# Nanobody variants at an interface with Cas2

The target is the CRISPR-associated endonuclease Cas2 from Armatimonas sp.

Target sequence: MLYVLTYDIPSNRRRLKAANVILDYGGRYQKSSFECDLSTDRRYRELIGRLWDVLNPEEDTIRIYRVCGECRPFAKTLGIDTVPEPLQKVLIL

Starting nanobody, numbered sequentially along the chain: QVQLQESGGGLVQAGGSLRLSCAASGRTGTLKNMGWFRQAPGKEREFVAAVFWFGGNTYYADSVKGRFTISRDNAKNTVFLQMNSLKPEDTAVYYCAGTTDVTLSVKKGVFDYWGKGTQVTVSS

This is the structural model for those sequences.
Amino acid sequence: MLYVLTYDIPSNRRRLKAANVILDYGGRYQKSSFECDLSTDRRYRELIGRLWDVLNPEEDTIRIYRVCGECRPFAKTLGIDTVPEPLQKVLIL
Amino acid sequence: QVQLQESGGGLVQAGGSLRLSCAASGRTGTLKNMGWFRQAPGKEREFVAAVFWFGGNTYYADSVKGRFTISRDNAKNTVFLQMNSLKPEDTAVYYCAGTTDVTLSVKKGVFDYWGKGTQVTVSS
């Protein structure tokens, strides 16, 4: 099951930790946007639990959208060099 | 469209308990996260407790941890706030709130639906 995650995390420390967690499950498309393959409920619950360990829900926002399989081939990219980043352990911006 | 209605507020002495209820009506299948906020006179509305749709996780403001418990009865589209060991600083209007999106946030701006509020007054 494909998911898109976006976040707004003001703290640099929490943002780095959150990004590192999410990258174990998928790839980064934009600075604050990810696409994750959560093929099982266990992987989904695991990701949510690990994000809870990192976030301050009073200051941070993560939104999670499920994308249907048939919708994925219609995704379009505008702009130059917008190829998804490869899966990494750490991304420092 | 969803309507939220709080009940259970009132006057209670310090150390006492109250249980707030929030009944949801209308298109309640669209509700995801639900929670409670409160607003004391002259202060901004602040977060109290939330129950998250996926996994049923709960989150509490530090000022109420260990004293307040949020729970949800999906069959009745109702969320509850059990308030124990009440203090005068808990005096406020308590608001029920709900989201339509799955989110990992308790910021008031992510909540789409709000009740009218119920007064809780804790006397010394």

All structures and binding effects described here come from computation, and none has been measured experimentally.

## The CDR3 strand and its CDR2 flank

The first mutant changes Leu104 to Tyr in CDR3 of the starting nanobody, which serves as the parent. The leucine lies against the target's Leu51, Trp52, Leu55 and Ile62, and forms a backbone hydrogen bond with Ile62. Predicted binding is weaker, and the mutant cannot be placed reliably on the target. A rigid ring with a polar tip probably fits this hydrophobic pocket less well than leucine.

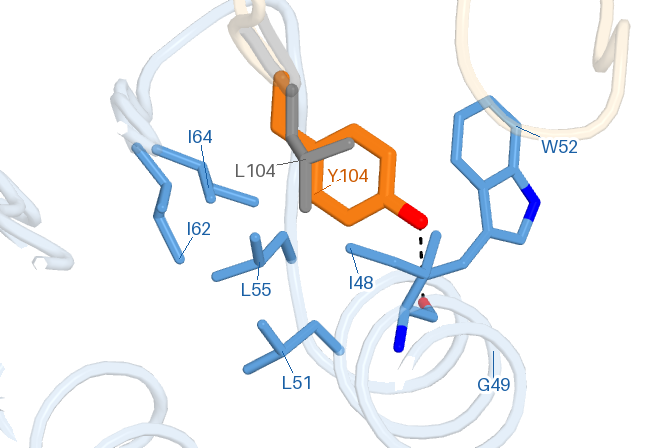
Leu104 to Tyr near the target's Leu51, Trp52, Leu55 and Ile62, with the old side chain in gray, the new one in orange and target residues in blue. Each close-up shows one of several predicted models, with close polar atoms joined by dashes; only those that persist from model to model count as bonds in the text.

In CDR2, the change Phe54 to Tyr adds a hydroxyl to a ring that rests on the target's Tyr44. The calculation shows no real preference, so the parent stays. The tyrosine keeps the same contact, and its hydroxyl finds no evident partner.

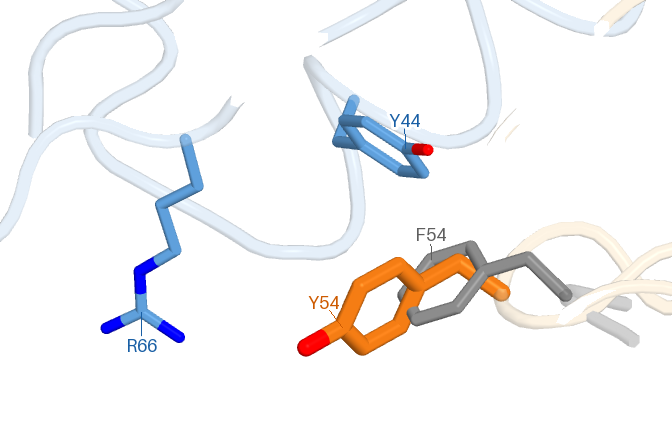
Phe54 to Tyr, with the target's Tyr44 and Arg66.

Val110 to Asp alters a CDR3 residue that only grazes the target's Thr61 and Arg63. Predicted binding is essentially unchanged, and valine is retained. The aspartate forms a hydrogen bond with Thr61 and a salt bridge with Arg63, while the binder's Thr103 and Lys107 also gain contacts. These gains may merely repay the cost of drawing polar groups out of water.

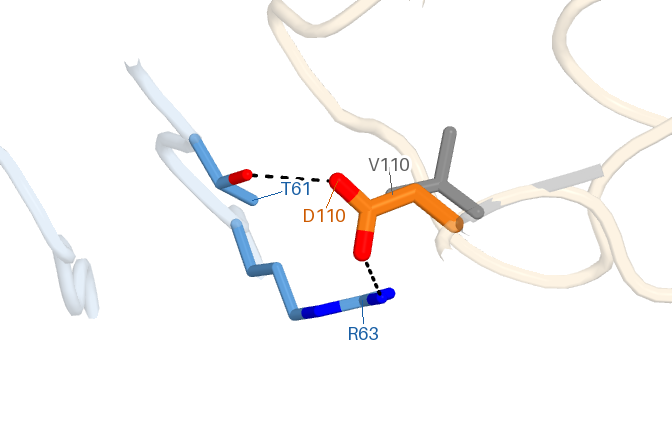
Val110 to Asp, with the target's Thr61 and Arg63.

Tyr59 to His shrinks a CDR2 ring that touches the target's Trp52, Pro57 and Glu58. This mutant is neither favored nor disfavored by the calculation and is set aside. Histidine loses Trp52 but hydrogen-bonds to Glu58, which the binder's Phe47 now also touches. The lost and gained interactions appear to balance.

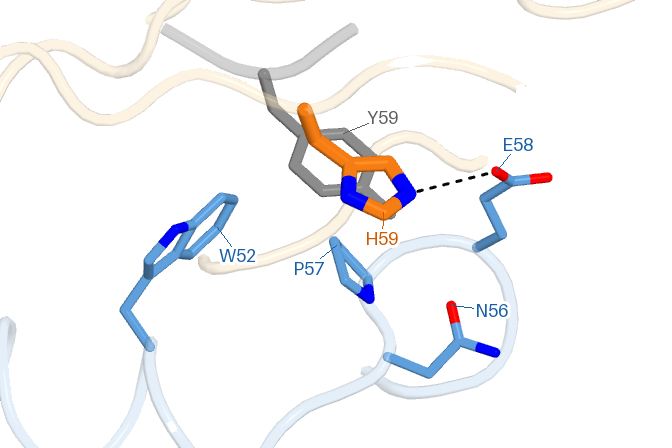
Tyr59 to His, with the target's Trp52, Pro57 and Glu58.

## CDR2 and the target helix

Phe54 to Val puts a short, branched side chain in place of the binder ring that meets the target's Tyr44. Predicted binding is stronger, and this mutant becomes the parent. Valine touches Arg45 and Ile48 of the target helix as well as Tyr44, and the binder's Thr103 gains a hydrogen bond to the target's Arg63. Although smaller, valine seems to sit more snugly against the helix than an aromatic ring does.

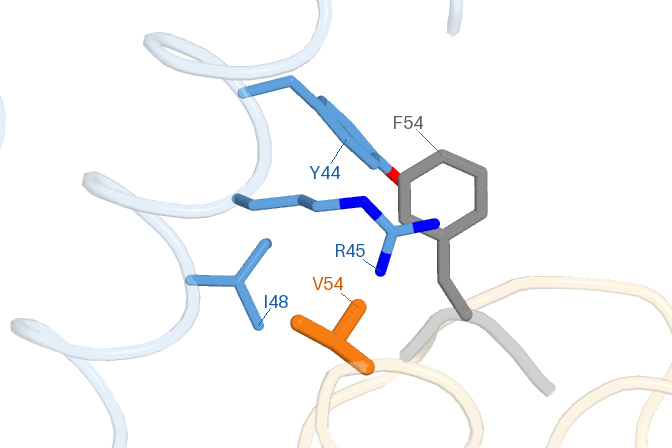
Phe54 to Val, with the target's Tyr44, Arg45 and Ile48.

The next mutant combines Val54 to Ala with Thr103 to Ser in CDR3. The valine spans the target's Tyr44, Arg45 and Ile48, while the threonine touches and hydrogen-bonds to its Arg63. The calculation disfavors the pair, and both are dropped. Alanine reaches only Tyr44, and serine just brushes Ile62 and Arg63. Both sites lose contact surface, a plausible cause, although their shares cannot be separated.

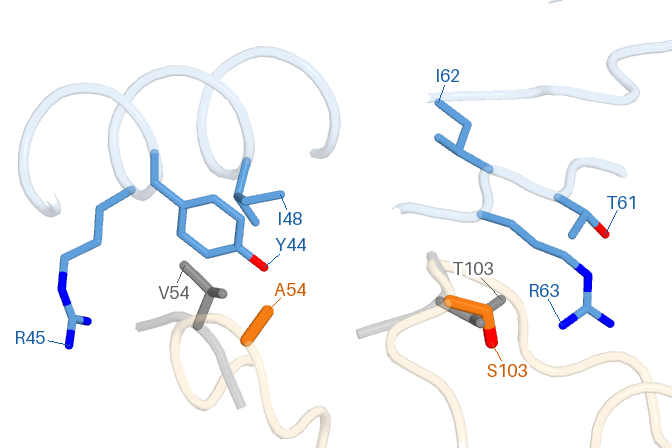
Val54 to Ala and Thr103 to Ser, with the target's Tyr44, Arg45, Ile48, Ile62 and Arg63.

Phe52 to Asp introduces a charge where the binder's ring leans on the target's Trp52. Predicted binding is weaker, so phenylalanine stays. Aspartate makes no lasting contact, and the binder's Val54 and Tyr59 lose hold of the target's Ile48 and Glu58, respectively. The ring probably both covers the tryptophan and helps position the rest of CDR2.

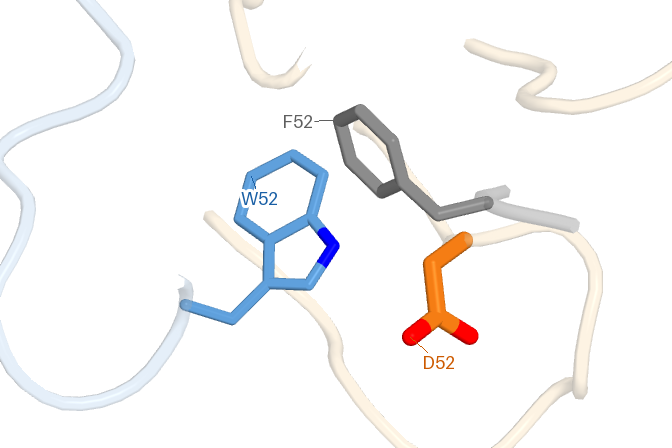
Phe52 to Asp in the binder, with the target's Trp52.

## CDR3 along the target strand and loop

Thr103 to Val replaces a hydroxyl with a methyl group in a binder residue that lies against the target's Arg63 and hydrogen-bonds to it. The change is favored by the calculation and joins Val54 in the parent. Valine gives up the hydrogen bond but stays against Arg63, and the binder's Val102 gains side-chain contact with the target's Ile64. Valine suits an extended backbone and can rest on the hydrocarbon part of arginine, which may together outweigh the lost bond.

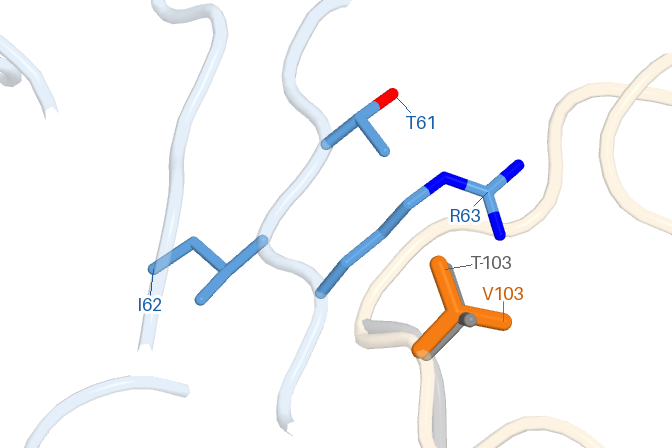
Thr103 to Val, with the target's Thr61, Ile62 and Arg63.

Ser105 to Asp alters a binder residue that touches the target's Thr61 and hydrogen-bonds to the backbone of its Asp60. Predicted binding is much weaker, and the change is rejected. No dependable bound structure emerges. Aspartate is larger than serine, cannot normally donate a side-chain hydrogen bond, and would bring negative charge near the target's acidic Glu58, Glu59 and Asp60. Any of these could contribute.

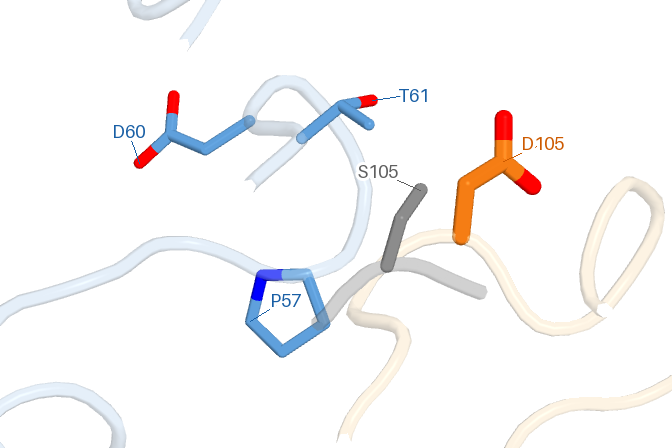
Ser105 to Asp, with the target's Pro57, Asp60 and Thr61.

Val106 to Ala and Lys107 to Arg are made together. The valine touches the target's Pro57 and Glu58 and shares a backbone hydrogen bond with Pro57, while the lysine touches Glu59 and hydrogen-bonds to its backbone. This mutant is disfavored by the calculation and discarded. Alanine keeps the Pro57 interactions but loses Glu58, and arginine only skims the target from Pro57 to Thr61. Preserving the positive charge is apparently not enough, though either change could be responsible.

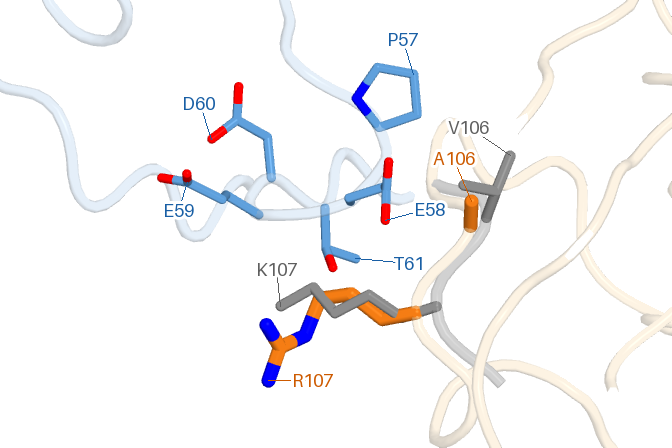
Val106 to Ala and Lys107 to Arg, with the target's Pro57 through Thr61.

## The hydrophobic pocket and its rim

Leu104 to Asp places a carboxylate in the pocket, where the parent's leucine now touches the target's Ile48 along with Leu51, Trp52, Leu55 and Ile62. The calculation strongly disfavors it, and leucine remains. The mutant's position on the target is uncertain. Aspartate would probably underfill the pocket and bury a charge without a partner.

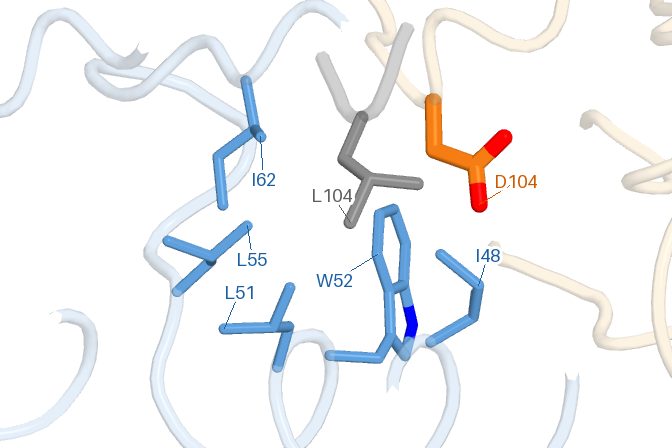
Leu104 to Asp, with the target's Ile48, Leu51, Trp52, Leu55 and Ile62.

Another mutant pairs Val102 to Asn with Leu104 to Tyr. The leucine fills the pocket, and the valine meets the target's Ile64 through both its side chain and a backbone hydrogen bond. Predicted binding is weaker, leaving the parent in place. Asparagine keeps Ile64 and adds a hydrogen bond to the target's Tyr44. Tyrosine retains the backbone bond to Ile62 and touches Ile48, Trp52 and Ile64, but misses Leu51 and Leu55. Poor pocket filling is the likelier cause, since Tyr104 alone is also disfavored in the starting design.

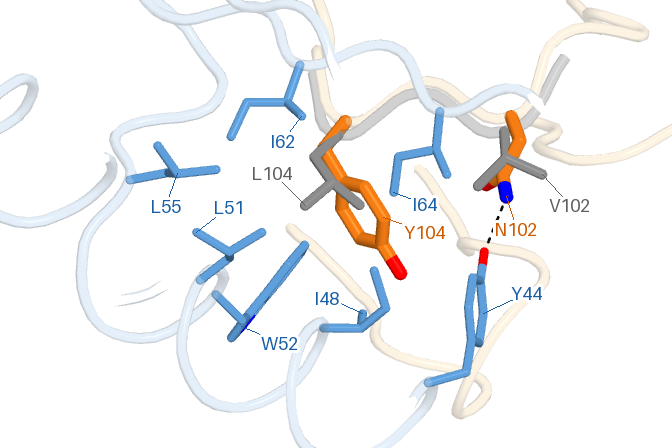
Val102 to Asn and Leu104 to Tyr, with the target's Tyr44, Ile48, Leu51, Trp52, Leu55, Ile62 and Ile64.

Val102 to Ile and Leu104 to Arg alter the same binder sites, one beside the target's Ile64 and the other in its pocket. Here predicted binding is far weaker, and neither change is kept. The calculation settles on no convincing complex. A long, charged arginine among hydrophobic residues is the main suspect, although the isoleucine is not tested separately.

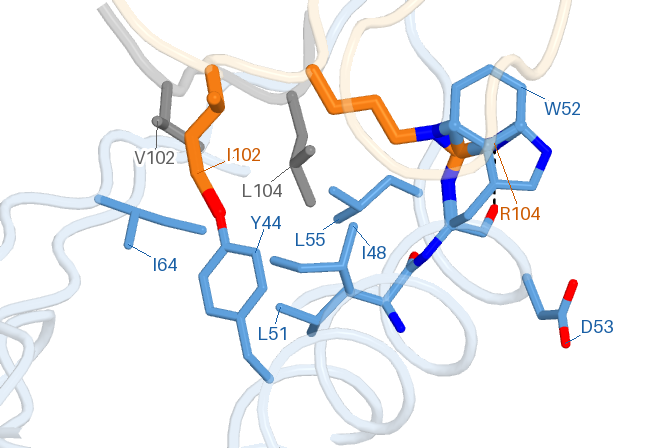
Val102 to Ile and Leu104 to Arg, with the target's Tyr44, Ile48, Leu51, Trp52, Leu55 and Ile64.

Gly55 to Ile and Asn57 to Lys are combined in CDR2. The glycine makes only glancing contact with the target's Arg45, and the asparagine rests on its Trp52. The calculation favors this mutant, and both changes pass into the parent. Isoleucine covers the target's Ile48 and Trp52, and lysine stays against Trp52, while the binder's Val54 loses Ile48. Extra hydrophobic coverage of the helix is a likely explanation, but neither change can be credited alone.

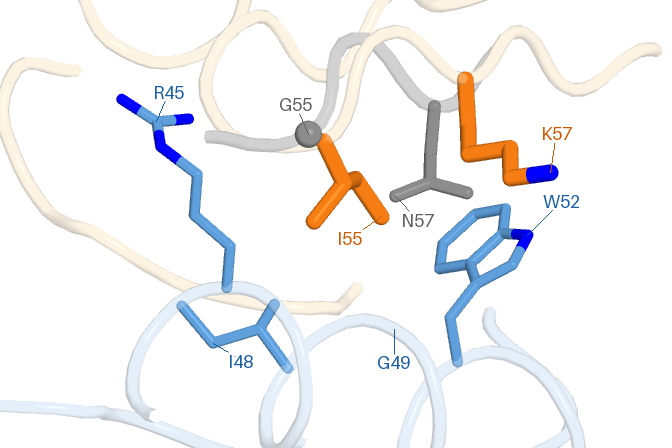
Gly55 to Ile and Asn57 to Lys, with the target's Arg45, Ile48 and Trp52.

## Around the target strand

Lys32 to Glu in CDR1 accompanies Asp101 to Ile in CDR3. The lysine has no persistent target contact, whereas the aspartate forms a salt bridge with the target's Arg63. Predicted binding stays about level, and the pair is not adopted. Glutamate likewise stays clear of the target, isoleucine lies against Arg63 and Tyr65, and the binder's Val54 regains the target's Ile48. Nonpolar contact may make up for the salt bridge.

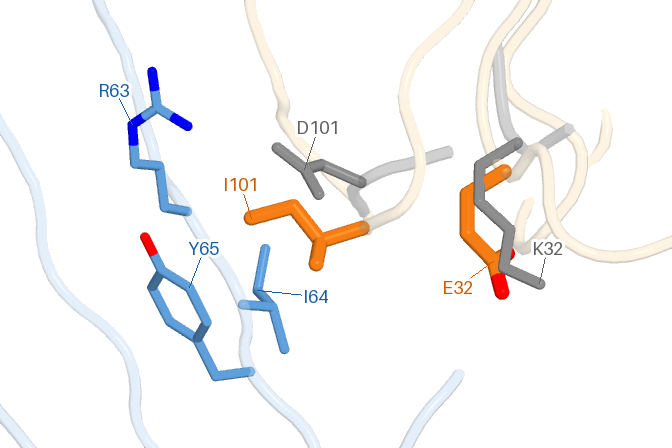
Asp101 to Ile and Lys32 to Glu, with the target's Arg63, Ile64 and Tyr65.

Val110 to Asn puts a neutral amide at the binder position that lightly touches the target's Thr61 and Arg63. The calculation is indifferent to it, so valine stays. Asparagine hydrogen-bonds to both residues, but the binder's Ser105 loses its own bond to Thr61. As with aspartate here, added polar contacts seem to bring no net gain.

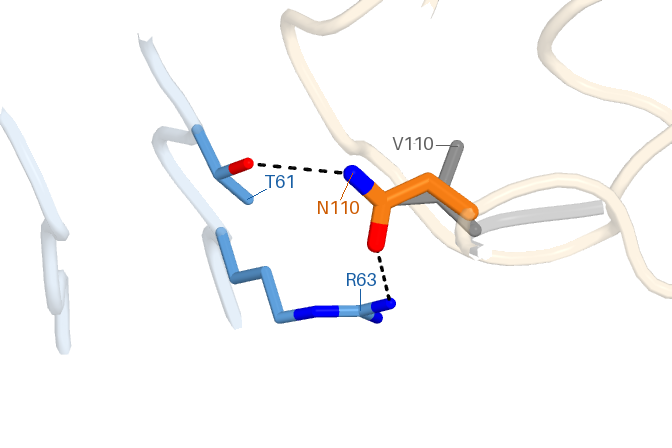
Val110 to Asn, with the target's Thr61 and Arg63.

Asp101 to Tyr and Ser105 to Phe bring aromatic rings into CDR3. The aspartate pairs with the target's Arg63, and the serine hydrogen-bonds to its Thr61 and Asp60 backbone. The mutant is heavily disfavored by the calculation and is dropped. Its bound arrangement cannot be predicted with confidence. Crowding and lost hydrogen bonds at binder position 105 seem the more probable cause, given the earlier sensitivity there and the tolerance of Ile101, but Tyr101 may contribute.

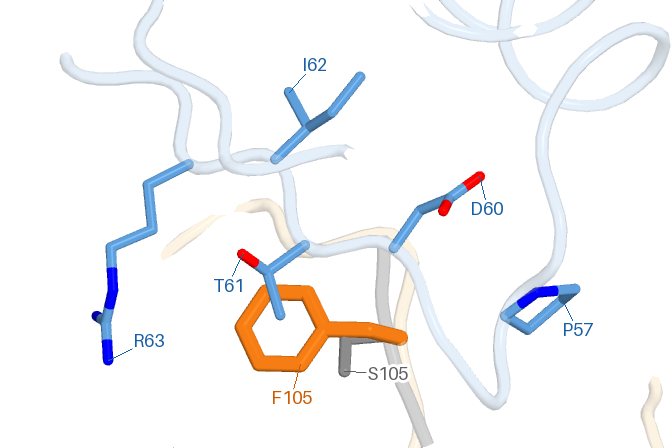
Ser105 to Phe, with the target's Pro57, Asp60, Thr61, Ile62 and Arg63.

Val102 to Gln lengthens the binder residue that lies against the target's Ile64 and pairs with its backbone. Predicted binding hardly differs, and the parent is kept. Glutamine preserves those interactions, reaches the target's Ile48 and hydrogen-bonds to its Tyr44. The binder's Val54 gains contact with Arg45 of the target, while Ser105 loses its bond to Thr61. The backbone pairing may matter more here than the side chain.

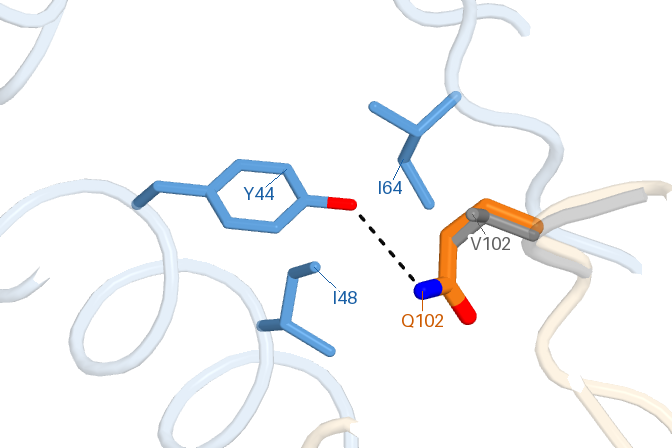
Val102 to Gln, with the target's Tyr44, Ile48 and Ile64.

Gly109 to Glu adds an acidic side chain at a CDR3 position with no sustained target contact. There is no appreciable shift in predicted binding, and glycine is retained. The glutamate does not engage the target either, and probably remains in solvent.

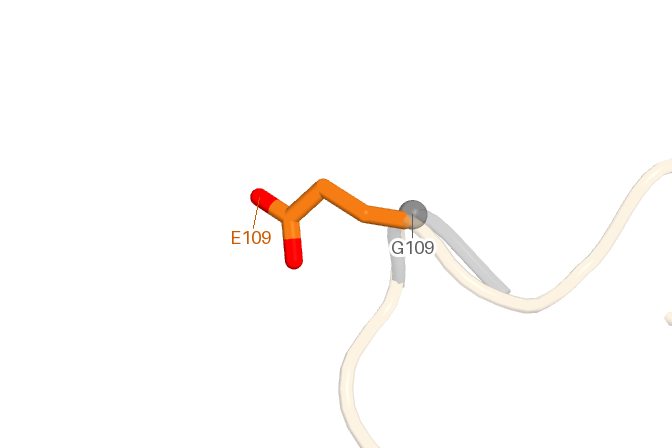
Gly109 to Glu, with no target residue near enough to be drawn.

## The interface as a whole

The best design carries Phe54 to Val, Gly55 to Ile, Asn57 to Lys and Thr103 to Val. Its predicted binding is far stronger than that of the starting nanobody, and its interface is modelled with confidence.

Final nanobody: QVQLQESGGGLVQAGGSLRLSCAASGRTGTLKNMGWFRQAPGKEREFVAAVFWVIGKTYYADSVKGRFTISRDNAKNTVFLQMNSLKPEDTAVYYCAGTTDVVLSVKKGVFDYWGKGTQVTVSS

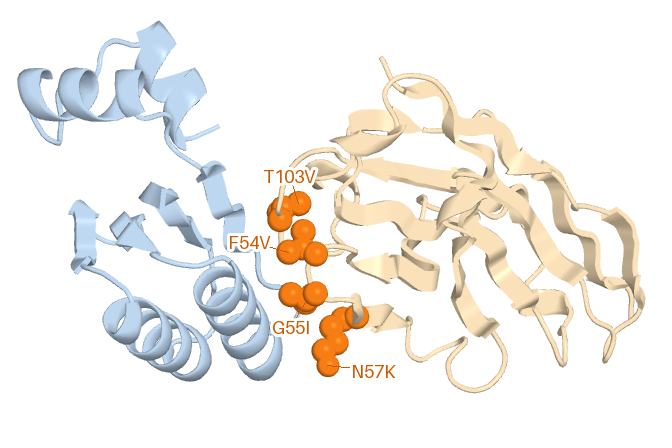
The whole final complex, with the target in pale blue, the binder in pale orange and side chains that differ from the start as orange spheres.

The predictions favor an extended CDR3 whose residues 102, 104 and 106 pair with the backbone of the target's Ile64, Ile62 and Pro57. The binder's Leu104 fills the pocket formed by Ile48, Leu51, Trp52, Leu55 and Ile62 of the target, and its Ser105 supplies a small hydrogen-bond donor beside the target's Asp60 and Thr61. Valine is preferred to threonine at binder position 103, and Val106 with Lys107 suits the target's acidic loop.

On the target helix, the predictions favor hydrophobic coverage from CDR2: Phe52 against the target's Trp52, a compact Val54 at its Tyr44, and Ile55 together with Lys57 over its Ile48 and Trp52. Binder positions 59, 102, 109 and 110 tolerate the polar replacements tried singly, but none improves predicted binding, even where hydrogen bonds are added.

The calculation argues against charged or aromatic residues at binder position 104, acidic or bulky ones at 105, and aspartate at 52. It also disfavors trimming positions 54 and 103 together. Overall, this target is predicted to reward close nonpolar fit around intact backbone pairing more than extra polar contacts at the edges.